The target is a bacterial molybdopterin synthase sulfur carrier subunit: MTVKVRFFAVLRERTGVSSTVLTFEGSPSVHEAWQLLQQQYPVLGPFSECVTFAVNREYVNQHHRLHDGDELALIPPVSGGCDREVQ

The binder is a nanobody, and it starts from this sequence: QVQLQESGGGVVGPGGSLRLACAFSGRTFSDYPMAWFRQTPGEERDFVAAIGSSSGLRSYGDFVEGRFTITRDNAKNTVNLQMNFLKPEDTADYYCAAYDARSGSLRYAYWGQGTQVTVSS

Co-folded model of the target and the binder:
Amino acid sequence: MTVKVRFFAVLRERTGVSSTVLTFEGSPSVHEAWQLLQQQYPVLGPFSECVTFAVNREYVNQHHRLHDGDELALIPPVSGGCDREVQ
Amino acid sequence: QVQLQESGGGVVGPGGSLRLACAFSGRTFSDYPMAWFRQTPGEERDFVAAIGSSSGLRSYGDFVEGRFTITRDNAKNTVNLQMNFLKPEDTADYYCAAYDARSGSLRYAYWGQGTQVTVSS
């Protein structure tokens, strides 16, 4: 079973790739997939609090369960949310 | 307290196969996501493969190209890397690592000593 992961905008730039593939045997959550991706691409860590998830072009939360053939999109904030503090 | 010990490295000809093993001890293995990295002298460590603590979620570095398979056996406290169709470019020290999100570091917290894989031309 596989899920295709897509990196957009700054995530694509920082990882150096537009997509990758995860394989699985159970029923993983989006949260579990995000944790594994951070292990492969440590540059993703700073975006943990601001990344938006979509599965098959529909926004989901991190508890969403992934199925075979799903496409998981990782969408960063457009205007530098994670990279900027506002006091 | 977590200890990792790699084994299974060696010398093989191009196109050959090796199976690496990593023995985990000291804590509850099933709580830890595991990974393999590799390193050649003078270079940074390259990501090879990772496996989640549950669900069998797996990821591979792009250079793997379907040639390697990561697995874990929670009953034996081991993680394995099956390496097929080996190329001279796969020559490196291979390290097992355990990820501990609870430490707050968001990093691989524990590393093995490494096992050498040499693919002779």

The site on the target comprises a strand (T20 to F24), the loop after it (E25 to P28) and a helix running from E32 to Q40, with V17 and Y41 nearby. At the start, the nanobody's CDR2 loop meets both strand and helix, while CDR1, CDR3 and the framework gather around the target's Q39 and Q40. Residues are numbered sequentially along each chain, without an antibody numbering scheme.

Every structure and outcome here comes from a computed prediction of the interface, and none from an experiment. Each design is built on the best one so far, called the baseline, and compared with it.

## Design 1: G52A

What happens when G52A adds a methyl group to CDR2? The design ranks about level with the baseline. The glycine only grazes the target's L36, and alanine does the same. There seems to be room for the methyl but little for it to grip, and G52 stays.

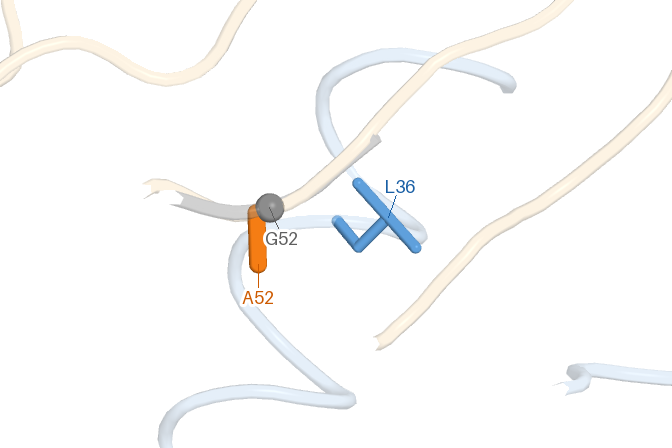
G52A is shown near the target's L36, with the old side chain in gray, the new one in orange and target residues in blue. In every panel, a dashed line is a polar contact in that particular model; the discussion ignores those that don't recur across predictions.

## Design 2: Y99F

How does Y99F, in CDR3, fare? It is predicted to be harmless, though no improvement. Both rings rest against the target's Q39, so the tyrosine hydroxyl appears dispensable. Elsewhere in the binder, F47 gains contact with Q39 as P33 loses it, and the backbone of A101 forms a hydrogen bond to the target's Q35. The baseline is unchanged.

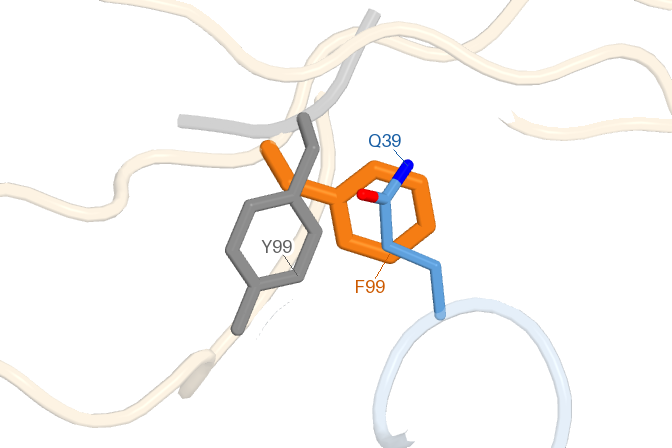
Y99F is shown with the target's Q39.

## Design 3: S55E

What does S55E do in CDR2? Predicted binding is much weaker. The serine lies at the fringe of two acidic target residues, E25 and E32, and with glutamate in its place the nanobody can no longer be positioned reliably. Repulsion between like charges is a likely cause, although the extra bulk could also matter. S55 is retained.

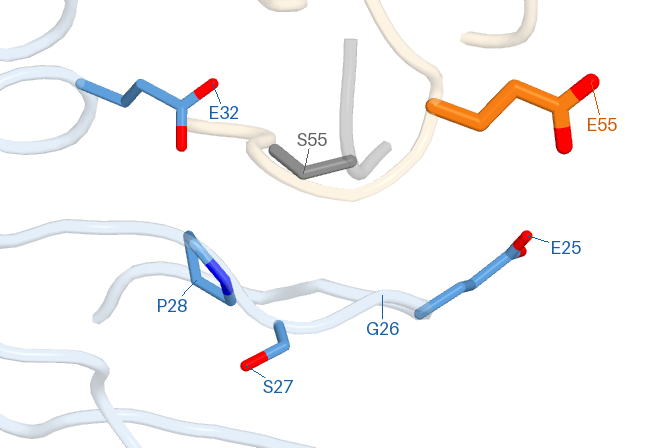
S55E, overlaid on the baseline's pose, is shown with the target's E25, G26, S27, P28 and E32.

## Design 4: P33I

Where does P33I, in CDR1, leave the design? It scores above the baseline. Proline touches only the target's Q39, whereas isoleucine also reaches Q35 and L36. A branched hydrocarbon plausibly suits this helix face, which offers a leucine and the carbon stems of glutamines.

The binder's F47 also picks up Q39, and its L106 picks up the target's P42, while S59 stops packing against L36 and Y108 against Q39. P33I is carried forward.

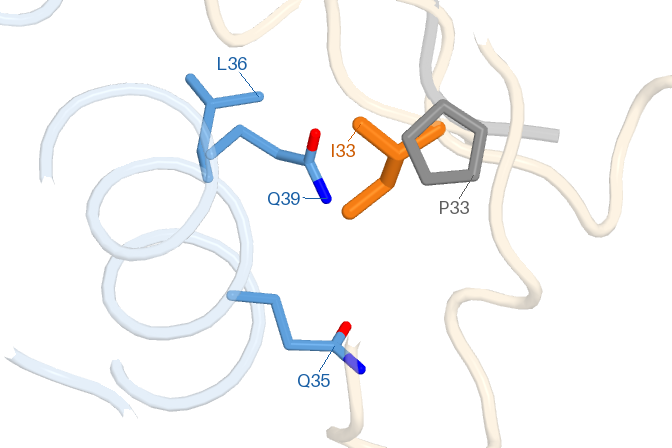
P33I is shown with the target's Q35, L36 and Q39.

## Design 5: G56A, S59I, Y99S, S105D

What comes of combining G56A and S59I in CDR2 with Y99S and S105D in CDR3? The design ranks better. At binder position 59, serine's hydrogen bond to the target's Q40 gives way to an isoleucine nestled against L22, L36, L37 and Q40, a largely hydrophobic patch where strand meets helix. The binder's A56 leans on the target's E25, which glycine only brushed.

S99 keeps just a trace of the tyrosine's contact with Q39, and position 105 has no lasting target contact before or after. The binder's A50 gains Q39, and L106 trades P42 for Q35. I59 offers the most obvious explanation, but the gain cannot be assigned to any one mutation. All four enter the baseline.

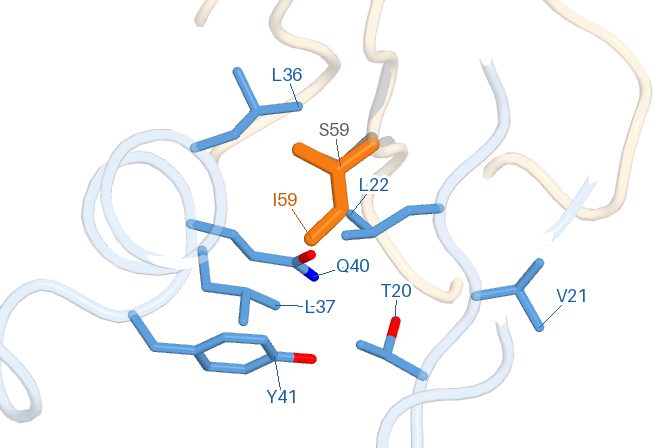
S59I is shown with the target's T20, V21, L22, L36, L37, Q40 and Y41.

## Design 6: L106V

What is the effect of shortening a CDR3 side chain with L106V? The design scores far below the baseline. Leucine spans the target's Q35 and Q38, while valine holds only Q38. Lost reach may contribute, but so small a change in contacts does not fully explain so large a drop. L106 stays.

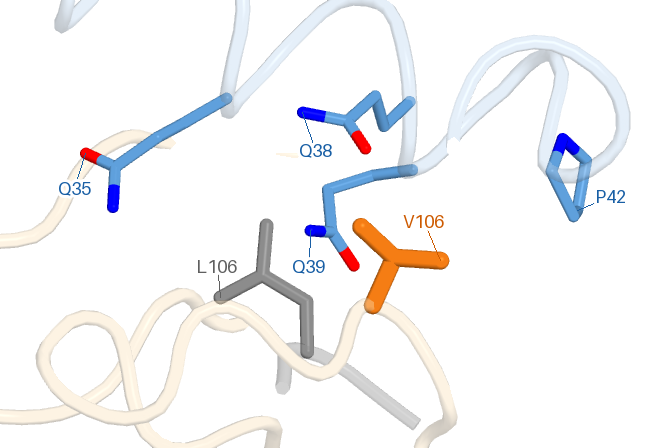
L106V is shown with the target's Q35, Q38, Q39 and P42.

## Design 7: S99G

How does CDR3 respond to S99G? The mutation is predicted to be very harmful. Serine's faint contact with the target's Q39 disappears, and the binder's F47 and A50 also lose their hold on Q39, although the backbone of L106 gains a hydrogen bond to it. Glycine may loosen the loop and unsettle the residues around that glutamine. The baseline keeps S99.

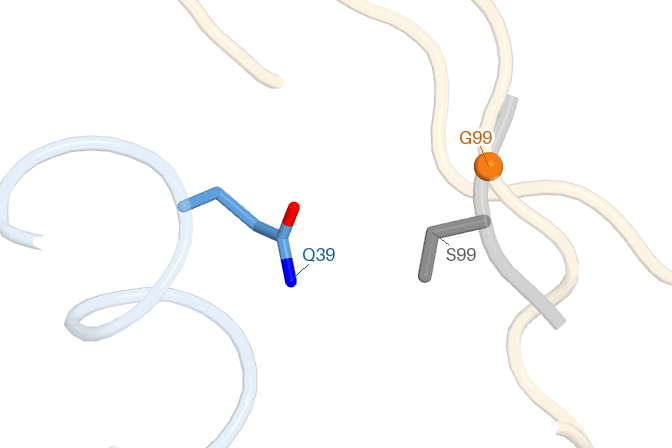
S99G is shown with the target's Q39.

## Design 8: I33N, S54A, L57Y, L106F

What follows from making I33N, S54A, L57Y and L106F together, across all three CDRs? The design ranks much worse, and no dependable binding arrangement emerges. In the baseline, the binder's L57 sits among the target's L22, F24, P28, E32, A33 and L36, a mostly nonpolar pocket that tyrosine may overfill.

The other mutations remove S54's hydrogen bond to the target's E32, make the residue at 33 polar where it meets Q39, and put a ring beside Q35 and Q38. Their effects cannot be separated, and none is kept.

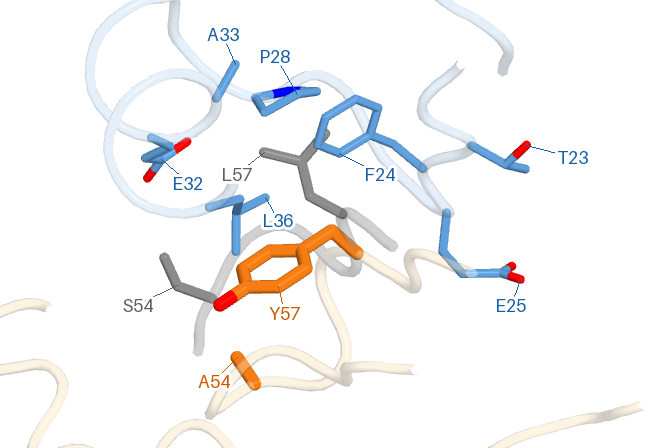
L57Y and S54A are shown with the target's T23, F24, E25, P28, E32, A33 and L36.

## Design 9: G52I, S54R, A56G, L57D

How does CDR2 take G52I, S54R, A56G and L57D at once? Predicted binding is far weaker, and the placement of the nanobody becomes uncertain. Aspartate at 57 would bring a charge into the nonpolar pocket, close to the target's acidic E32. Isoleucine at 52 could crowd the target's L36, and glycine at 56 removes the methyl that meets E25. Arginine at 54 might in principle pair with E32, but this design cannot show whether it would. The baseline stands.

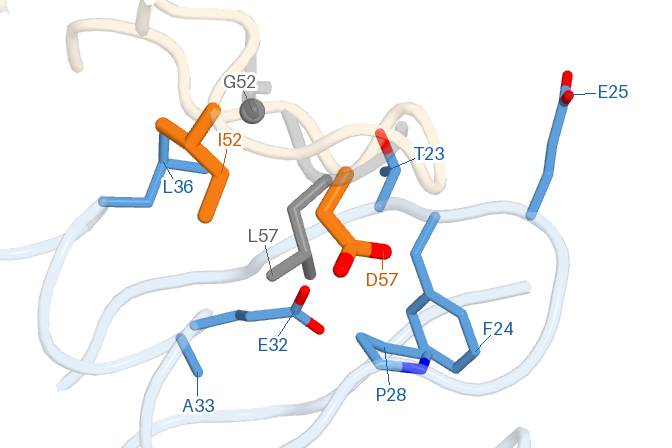
L57D and G52I, overlaid on the baseline's pose, are shown with the target's T23, F24, E25, P28, E32, A33 and L36.

## Design 10: I33H, A56Y, R58H, A101Q

What do I33H, A56Y, R58H and A101Q do as a set? The result is far inferior by the score, with no trustworthy model of the complex. The binder's R58 normally makes a backbone-to-backbone hydrogen bond with the target's T23 and a salt bridge with E25. Histidine, shorter and mostly neutral, is a poor substitute for that charge pair.

The set also brings large or polar side chains to binder positions 33, 56 and 101, which face the target's Q39, E25 and Q35 respectively. Any of these could contribute, and all four mutations are dropped.

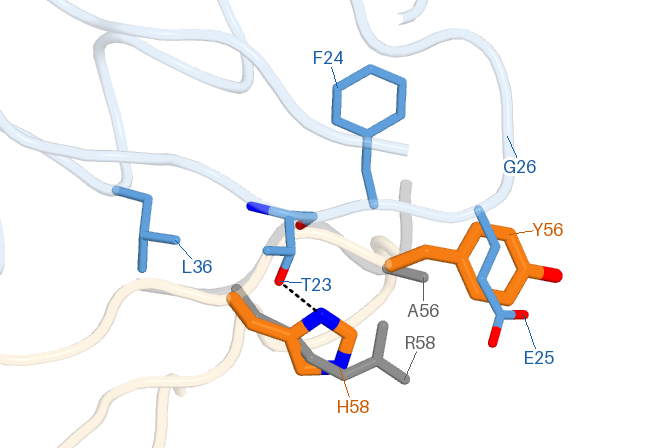
R58H and A56Y are shown with the target's T23, F24, E25, G26 and L36.

## Design 11: S99N

How does S99N compare in CDR3? It scores below the baseline. Asparagine skims the target's Q39 just as serine does, so the direct contact explains little. Elsewhere the binder loses packing of A50 on Q39, A56 on E25 and L106 on Q35, while Y60 regains a backbone hydrogen bond to Q40. Position 99 may act indirectly, by influencing how the nanobody sits. S99 remains.

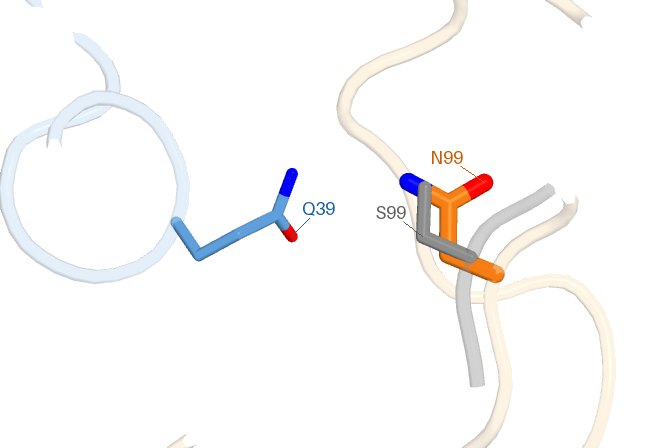
S99N is shown with the target's Q39.

## Design 12: L57W

What happens when L57W places a large ring in CDR2? Predicted binding weakens sharply, and the complex has no convincing pose. This mutation comes alone, so it shows that position 57 is sensitive. Tryptophan is hydrophobic, but probably too bulky for the space leucine fills between the target's L22, F24, P28 and L36. L57 is kept.

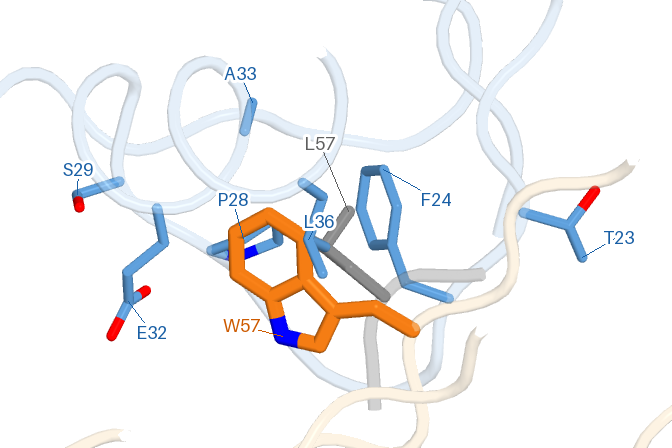
L57W is shown with the target's T23, F24, P28, S29, E32, A33 and L36.

## Design 13: S54A, L57I, S99Y, A101P

Where do S54A and L57I in CDR2, with S99Y and A101P in CDR3, place the design? It ranks about the same as the baseline. Isoleucine at 57 keeps leucine's pocket contacts except the target's E32, suggesting that a similar size and character suffice. Tyrosine at 99, like serine, only grazes Q39.

The hydrogen bonds from binder position 54 to E32 and from 101 to Q35 disappear, as does L106's packing on Q35. None appears essential in this combination, though gains and losses could be cancelling. The baseline does not change.

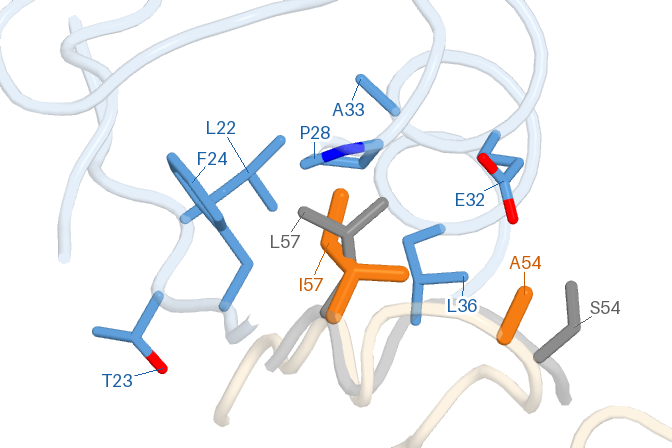
L57I and S54A are shown with the target's L22, T23, F24, P28, E32, A33 and L36.

## Design 14: A56G, R58K, I59S, L106P

What results from A56G, R58K and I59S in CDR2, plus L106P in CDR3? The design is inferior by the score. Serine at 59 recovers its hydrogen bond to the target's Q40 but gives up the hydrophobic patch. Lysine at 58 keeps the backbone bond to T23 yet, despite its charge, forms no salt bridge with E25. Glycine at 56 merely brushes the target.

Proline at 106 keeps Q38, loses Q35 and adds a backbone hydrogen bond to Q39. The binder's Y60 gains one to Q40, while A50 loses Q39. The new bonds seem not to repay the lost packing and charge pair, although no single mutation can be blamed. None is adopted.

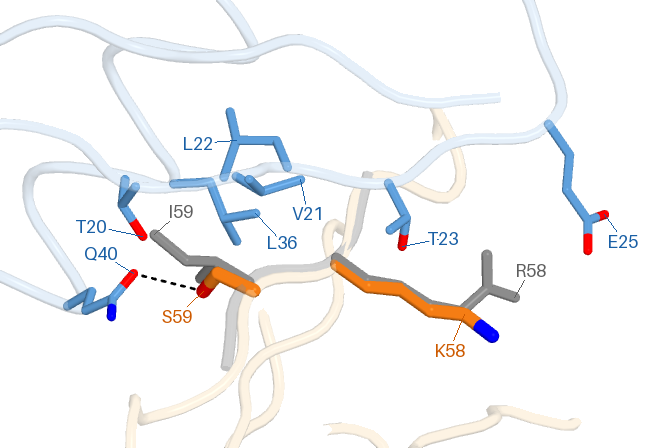
I59S and R58K are shown with the target's T20, V21, L22, T23, E25, L36 and Q40.

## Design 15: I33P, L57M, R58G, L106N

How do I33P, L57M, R58G and L106N fare together? They are predicted to be very harmful, leaving the nanobody without a well-defined position. Glycine at 58 cannot pair with the target's E25 and may loosen the backbone that bonds to T23. Flexible methionine replaces the pocket's leucine, asparagine replaces the hydrocarbon beside Q35 and Q38, and proline undoes the earlier mutation at 33. With so much altered, methionine cannot be judged by itself. The baseline is retained.

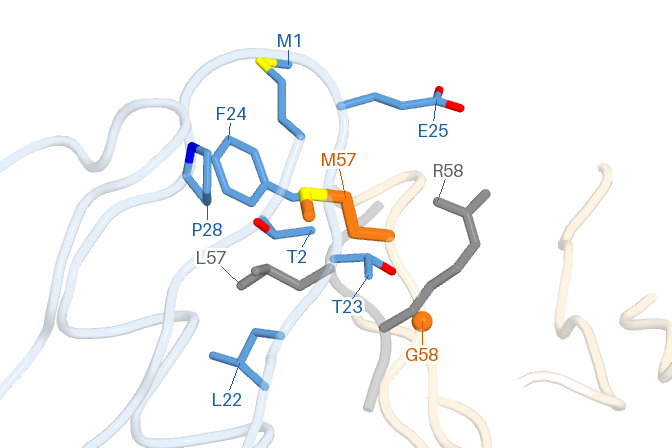
L57M and R58G, overlaid on the baseline's pose, are shown with the target's M1, T2, L22, T23, F24, E25 and P28.

## Design 16: A56D

What does A56D do in CDR2? The design ranks worse. Alanine lies against the target's E25, and aspartate puts a negative charge close to that same acidic side chain. Repulsion is the natural inference, echoing S55E next door. A56 stays.

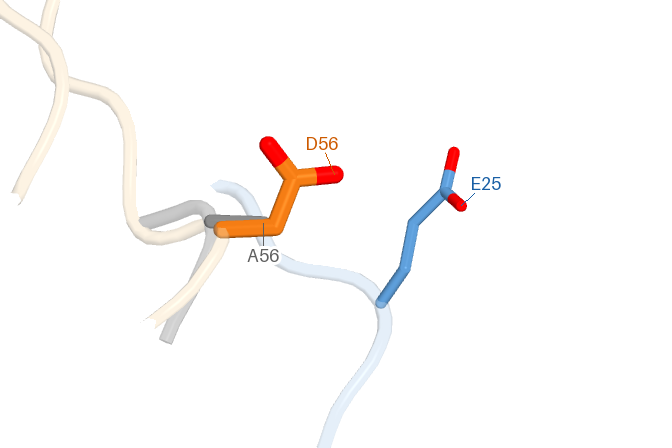
A56D is shown with the target's E25.

## Design 17: S53P

What is the effect of S53P in CDR2? Predicted binding is stronger. Neither serine nor proline makes a lasting target contact, and the only gain is a backbone hydrogen bond from the binder's Y60 to the target's Q40. That bond also appears in lower-ranking designs, so the contacts do not explain the improvement. Proline may stiffen CDR2 in a suitable shape. S53P is carried forward.

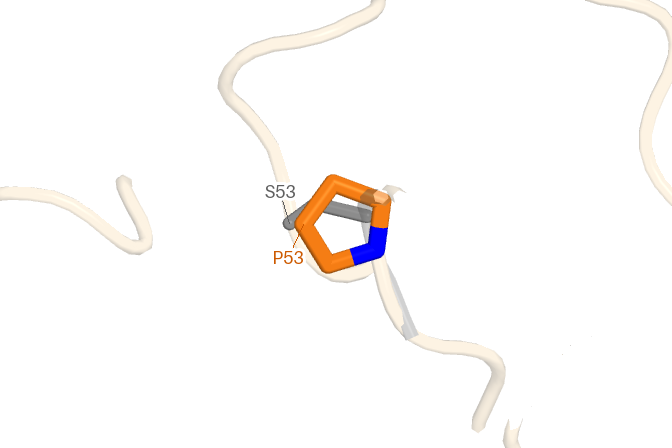
S53P is shown with no target residue close enough to be drawn.

## What this target wants from a binder

Design 17 is the best overall. It carries P33I, S53P, G56A, S59I, Y99S and S105D, ranks far better than the starting nanobody and has a confidently predicted interface.

Its sequence is: QVQLQESGGGVVGPGGSLRLACAFSGRTFSDYIMAWFRQTPGEERDFVAAIGPSSALRIYGDFVEGRFTITRDNAKNTVNLQMNFLKPEDTADYYCAASDARSGDLRYAYWGQGTQVTVSS

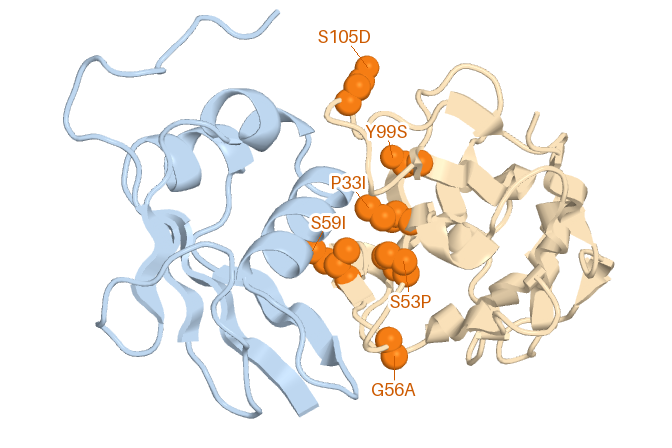
The whole final complex is shown with the target in pale blue, the binder in pale orange and the side chains that differ from the start as orange spheres.

The predictions favor an interface centered on CDR2. Binder position 57 suits a medium-sized aliphatic side chain, leucine or perhaps isoleucine, in the pocket lined by the target's L22, F24, P28 and L36. Isoleucine at 59 covers the neighboring patch, and arginine at 58 joins a backbone bond to T23 with a salt bridge to E25. Small, uncharged residues fit the acidic rim: S54 bonds to the target's E32, S55 makes backbone bonds with E25 and G26, and A56 rests on E25. Proline is favored at 53, apparently for loop shape.

Along the target's helix, the predictions favor isoleucine at binder position 33 and leucine at 106, with the binder's F47, A50 and Y108 surrounding Q39. Position 99 accommodates serine or, in the backgrounds tried, an aromatic ring.

They disfavor acidic side chains at 55 and 56, tryptophan at 57, valine at 106, and glycine or asparagine at 99. Changing several interface residues at once is also risky: the designs that alter 57 along with its neighbors lose their predicted pose, apart from the one with the conservative isoleucine.